The site on the Tox-REase-5 domain-containing protein from Gordonia bronchialis posed a mixed chemical problem: across a loop and neighboring helices, nonpolar side chains lay among hydroxyls, backbone groups and charges of both signs. An antibody Fv had to cover the former without stranding the latter. All structures and binding effects described here were predicted computationally, not measured in a laboratory.

Target sequence: MIAIGAARFDGRAPDGVLVSTFSGYDPKVTSAGTFTLSWPGTGEMVQRAQTQIRATSDPIRWVFDGKRAADAAVALLRSEGITGIQVVHVPA

Starting Fv, the initial reference: VH: EVQLLESGGGLVQPGGSLRLSCAASGFTFSDYYMSWVRQAPGKGLEWVSAIDDDGDYTYYADSVKGRFTISRDNSKNTLYLQMNSLRAEDTAVYYCVKGLLVVGKSDDEYSASWGRGTTVTVSS VL: QSVLTQPPSVSEAPGQRVTIACSGSSSNIGIHSPSWYQQLPGKAPTLLIYYRNKRPSGVSDRFSGSKSGTSASLAISGLQSEDEADYYCAAADLKTDAFVFGGGTKVTVL

Numbering ran sequentially along each chain. Antibody residues are marked heavy or light, and all others belong to the target.

The first mutant combined heavy Y57->R (CDR-H2), heavy V103->I (CDR-H3) and light Y51->E (CDR-L2). Heavy Y57 had no steady contact, heavy V103 lay against L37 and hydrogen-bonded through its backbone to T34, and light Y51 rested on S79. Predicted binding was much weaker. No reliable pose emerged, leaving the cause unknown.

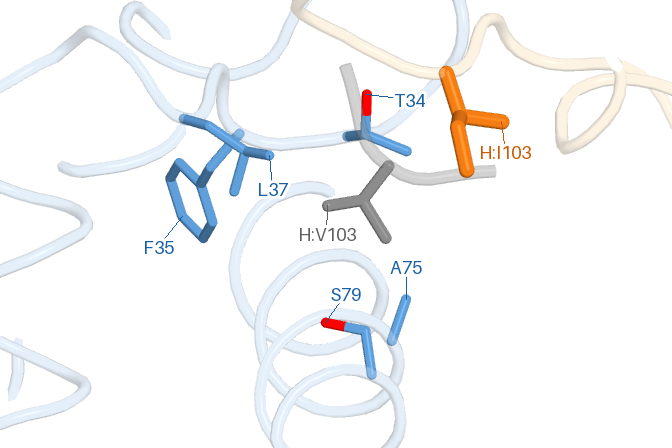
Heavy V103->I overlaid on the reference pose near target T34, F35 and L37, with the old side chain gray, the new one orange and target residues blue. Throughout, dashed lines are the polar contacts of just the one model drawn; the text follows the consensus of the predictions, so the two can differ.

Heavy D53->N (CDR-H2) was paired with heavy V103->F. The aspartate had touched T30 and hydrogen-bonded to S31, while the valine met T34 and L37. This mutant was far less likely to bind, by the model, and could not be placed confidently. Either the lost charge or the bulky ring might have been responsible.

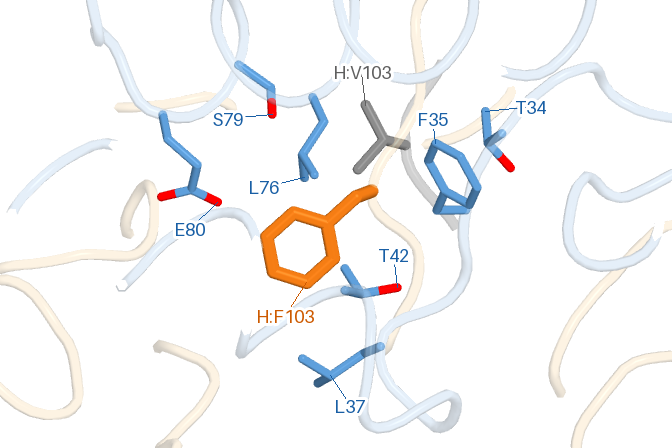
Heavy V103->F among target T34, F35, L37 and L76.

Heavy D31->N (CDR-H1), heavy L101->M (CDR-H3) and light S33->G (CDR-L1) followed. Heavy D31 grazed target S31 and A32, heavy L101 shared a backbone hydrogen bond with L37, and light S33 hydrogen-bonded to S79 and E80. Predicted affinity was much lower. The pose was uncertain, although removing a hydroxyl beside E80 was a plausible cost.

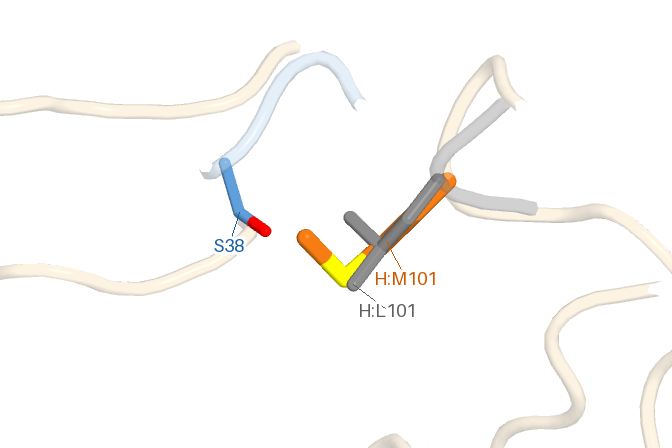
Heavy L101->M overlaid on the reference pose near target S38.

Heavy L101->I was joined by light A92->R and light L94->F in CDR-L3. Heavy L101 and light A92 had both met L37, and light L94 lay on P40. The set was predicted to diminish binding. No dependable pose was obtained, but a long, charged arginine may have suited the nonpolar L37 poorly.

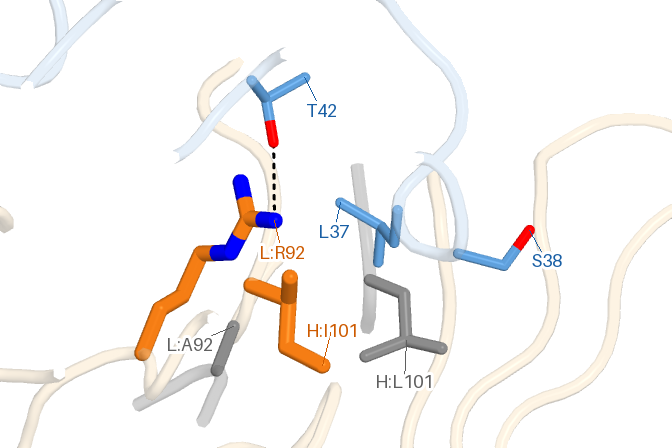
Light A92->R and heavy L101->I near target L37, S38 and T42.

Another mutant carried heavy S30->I (CDR-H1), heavy L101->I and light L94->H, at positions that respectively brushed target S31, bonded to the L37 backbone and covered P40. Predicted binding was far weaker, with no settled pose. Both leucines had also changed in the preceding mutant, suggesting that at least one mattered.

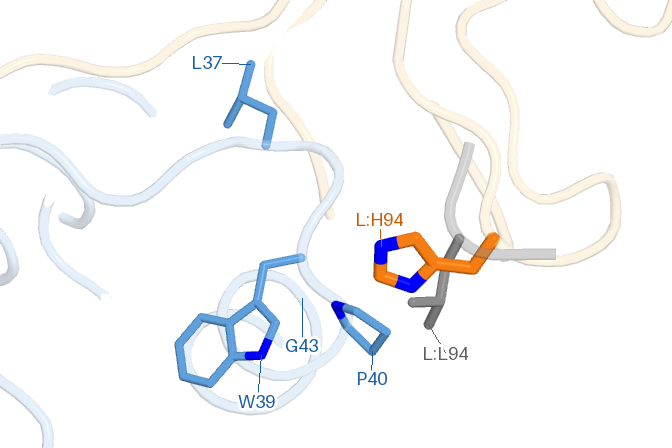
Light L94->H overlaid on the reference pose near target L37, W39, P40 and G43.

Heavy Y33->E (CDR-H1), heavy G104->S (CDR-H3) and light A92->P came next. The tyrosine had rested on T30 and T36, the glycine skimmed T34, A75 and R78, and the alanine touched L37. Together they were predicted to boost binding, and this mutant became the reference. Heavy E33 kept T36 and hydrogen-bonded to S38, light P92 stayed on L37, and heavy S104 made only glancing contact. Heavy Y59 gained W39 and heavy L101 packed against L37, although light H32 lost L37 and light R52 lost its bond to E80. A carboxylate accepting a hydrogen bond and a proline stiffening its loop could each have helped.

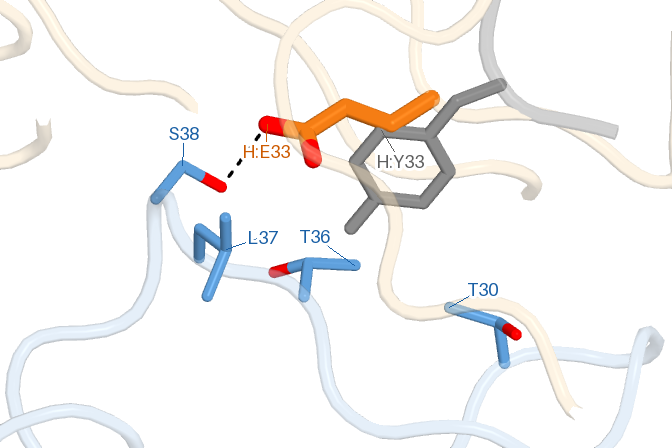
Heavy Y33->E beside target T30, T36, L37 and S38.

Heavy Y57->N, light R52->I (CDR-L2) and light L94->G were then combined. In the new reference, heavy Y57 leaned on K28, light R52 grazed S79, E80 and G81, and light L94 covered P40, G43 and E44. Predicted affinity was far lower. The pose was unresolved, but glycine would presumably have left that helical surface uncovered.

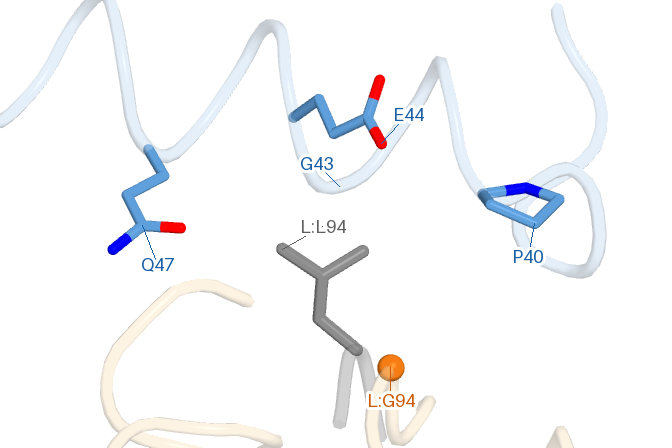
Light L94->G opposite target P40, G43, E44 and Q47.

Heavy V103->I and light Y51->E were retried with heavy D107->G (CDR-H3). The valine touched T34, L37 and L76, the tyrosine lay on S79, and the aspartate had no lasting partner. These mutations were predicted to strengthen binding greatly and were carried into the reference. Heavy I103 added packing against T34 and F35, while light E51 retained S79 and formed a salt bridge with R78, despite light K54 now lying near that arginine. Heavy G107 stayed out of contact, and heavy E33 and heavy L101 gained hydrogen bonds to T36. Fuller nonpolar packing and charge pairing were the likely reasons. Both retried mutations had belonged to the first mutant, so their effect apparently depended on the surrounding sequence.

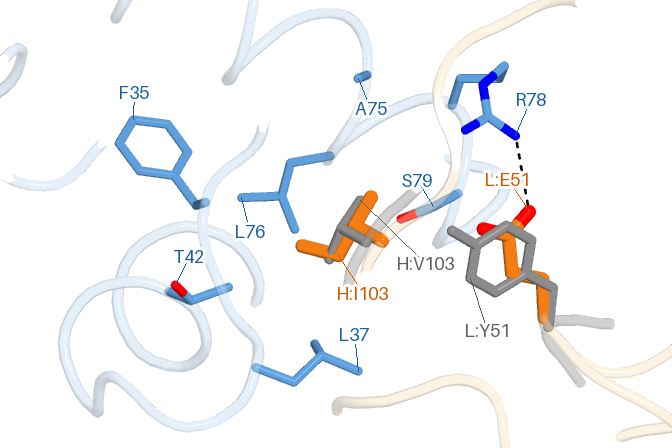
Heavy V103->I and light Y51->E with target F35, L37, L76, R78 and S79.

Heavy D31->S, heavy Y57->R and heavy K105->L (CDR-H3) altered residues that brushed target S31 and A32, leaned on K28 and touched T34, respectively. Predicted binding was essentially unchanged, and the reference was kept. Each replacement retained those contacts, with heavy R57 bringing a like charge near K28. These positions seemed tolerant, unless opposing effects had cancelled.

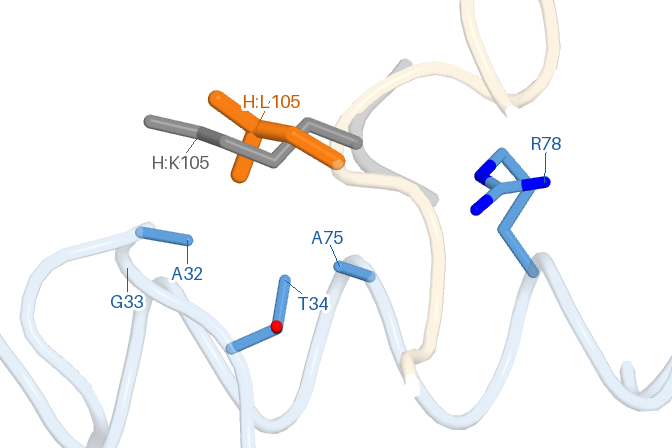
Heavy K105->L near target A32, G33, T34 and R78.

Heavy I103->L was tested with heavy S106->Y (CDR-H3) and light I31->F (CDR-L1). Heavy I103 nestled among T34, F35, L37 and L76, heavy S106 skimmed R78, and light I31 lay on V46 and Q47 with a backbone hydrogen bond to Q50. The model rated this mutant far less likely to bind and gave no trustworthy pose. Altered branching or the added rings may have spoiled a close fit.

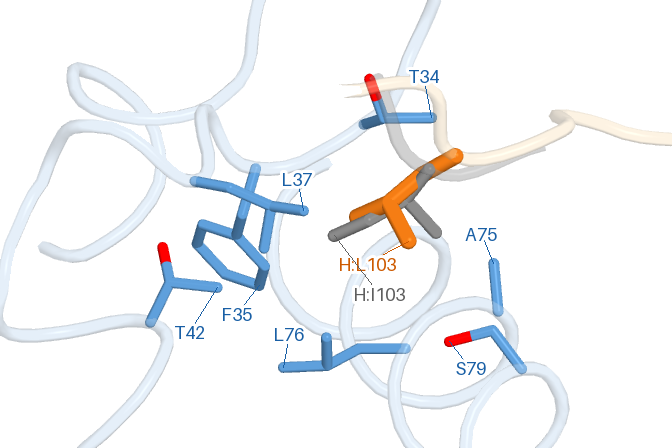
Heavy I103->L among target T34, F35, L37 and L76.

Light N28->K (CDR-L1) accompanied light E51->Y. The asparagine had no steady partner, whereas the glutamate paired with R78 and touched S79. Predicted affinity was much lower. No pose was secure, but tyrosine could not have replaced the negative charge facing R78.

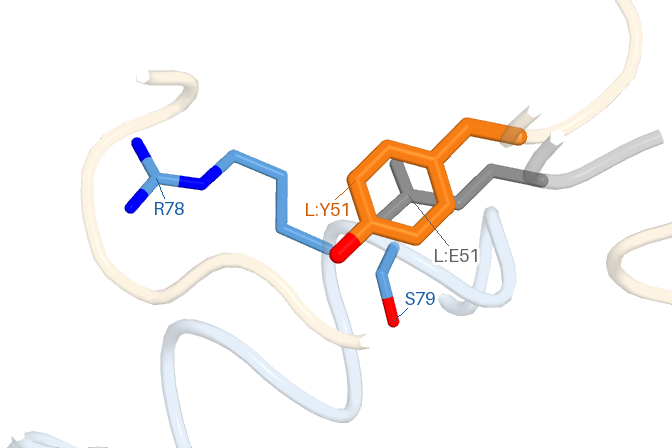
Light E51->Y beside target R78 and S79.

Heavy I103->V, heavy S104->G and light E51->Y restored starting residues. The isoleucine had packed against T34, F35, L37 and L76, the serine by now hydrogen-bonded to R78, and the glutamate formed the salt bridge. The reversions were predicted to weaken binding sharply. Heavy V103 kept only L37 and L76, heavy G104 merely grazed T34, and light Y51 held only S79. Losing both the grip on R78 and some nonpolar packing probably explained the result.

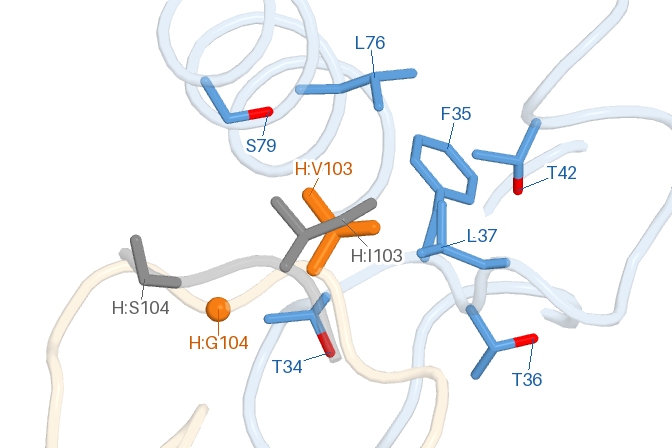
Heavy I103->V and heavy S104->G near target T34, F35, L37 and L76.

Heavy K105->L, at the T34 contact, was combined with light E51->Y, opposite R78 and S79. Predicted binding was far weaker. Heavy L105 touched target G33 and T34, but the salt bridge disappeared, as did the hydrogen bonds to T36 and the contact of heavy I103 with F35. Because this leucine had been tolerated earlier, the missing glutamate was the likelier cause.

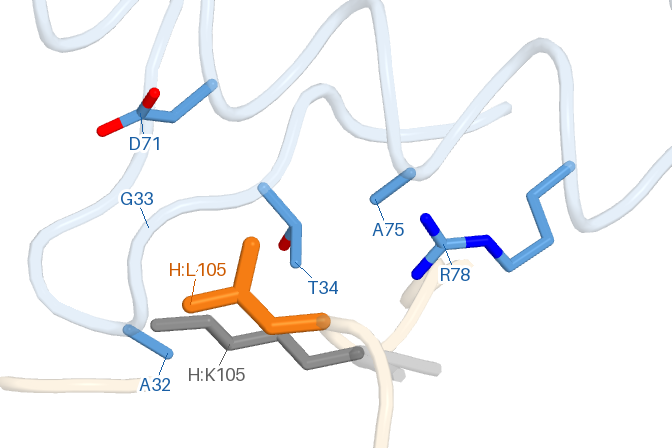
Heavy K105->L near target G33, T34, A75 and R78.

Heavy Y57->R was paired with light D93->A (CDR-L3). The tyrosine rested on K28, and the aspartate made no steady contact. Predicted affinity was higher, and this mutant became the reference. Heavy R57 lay against K28 despite their like charges, and light A93 remained unengaged. Heavy I103 reached A75 and light I31 reached G43, while hydrogen bonds to T34 and T36 were lost. These contacts did not clearly explain the gain. The arginine had appeared in a neutral mutant, so an indirect effect of the alanine was possible.

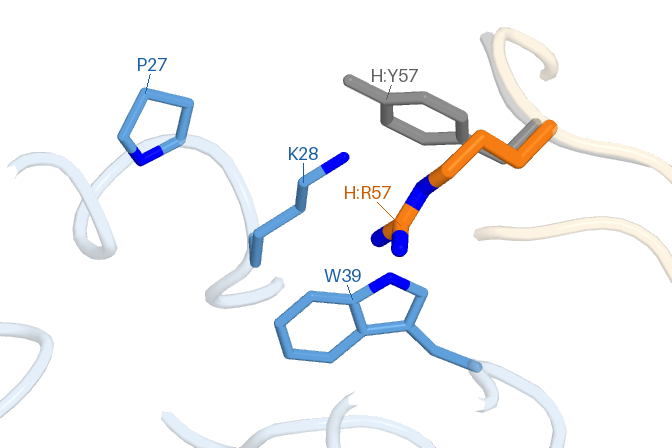
Heavy Y57->R near target P27, K28 and W39.

Heavy R57->F, heavy K105->I and light E51->Y replaced the partners of K28, of T34, and of R78 and S79, respectively. They were predicted to diminish binding severely. Heavy F57 kept K28 and heavy I105 touched target G33 and T34, but light Y51 formed no salt bridge. Heavy S104 also lost a hydrogen bond to R78, and heavy I103 lost F35. Every mutant restoring this tyrosine had fared poorly, implicating the charge pair, although that mutation was never tested alone.

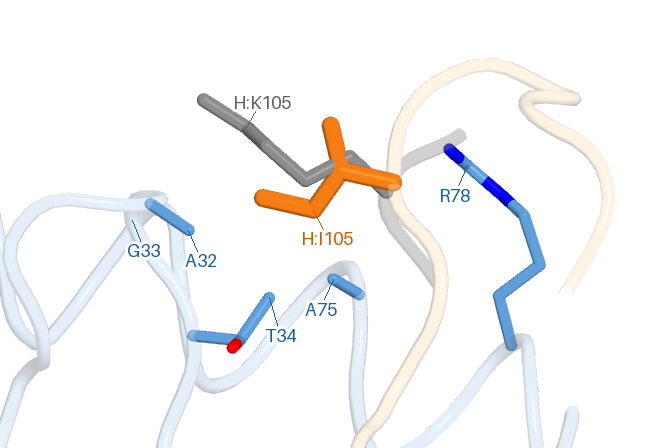
Heavy K105->I near target A32, G33, T34 and R78.

The best design was therefore the reference obtained with heavy Y57->R and light D93->A. It also carried heavy E33, heavy I103, heavy S104, heavy G107, light E51 and light P92, and its predicted binding was far stronger than that of the starting Fv.

Best design: VH: EVQLLESGGGLVQPGGSLRLSCAASGFTFSDYEMSWVRQAPGKGLEWVSAIDDDGDRTYYADSVKGRFTISRDNSKNTLYLQMNSLRAEDTAVYYCVKGLLVISKSGDEYSASWGRGTTVTVSS VL: QSVLTQPPSVSEAPGQRVTIACSGSSSNIGIHSPSWYQQLPGKAPTLLIYERNKRPSGVSDRFSGSKSGTSASLAISGLQSEDEADYYCAAPALKTDAFVFGGGTKVTVL

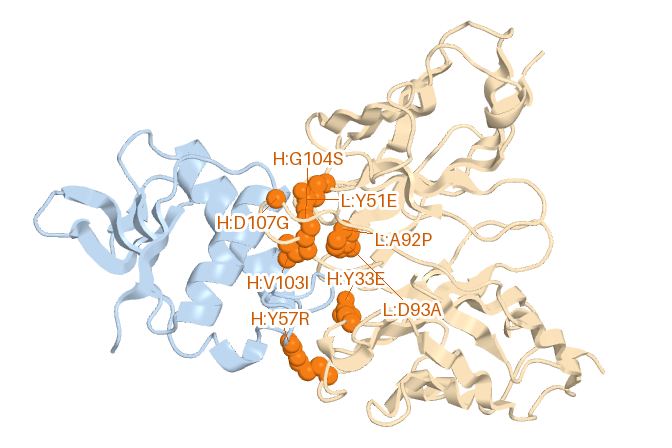
The whole complex, with the target pale blue, the Fv pale orange and side chains differing from the start shown as orange spheres.

Overall, the predictions favored a carboxylate at light 51 and a small hydroxyl at heavy 104, both facing R78, together with isoleucine at heavy 103 against F35, L37 and L76. Heavy L101 and light P92 completed the cover over L37, while aliphatic light I31 and light L94 lay along the helical surface from P40 to Q47. The favored polar partners were heavy E33 for S38, heavy D53 for target S31, and light H32 and light S33 for E80. Heavy 57 and heavy 105 appeared more permissive. With the caveat that mutations were always tested in groups, the predictions argued against removing the charge opposite R78, placing leucine or phenylalanine at heavy 103, crowding L37 with arginine, or replacing the leucines at heavy 101 and light 94.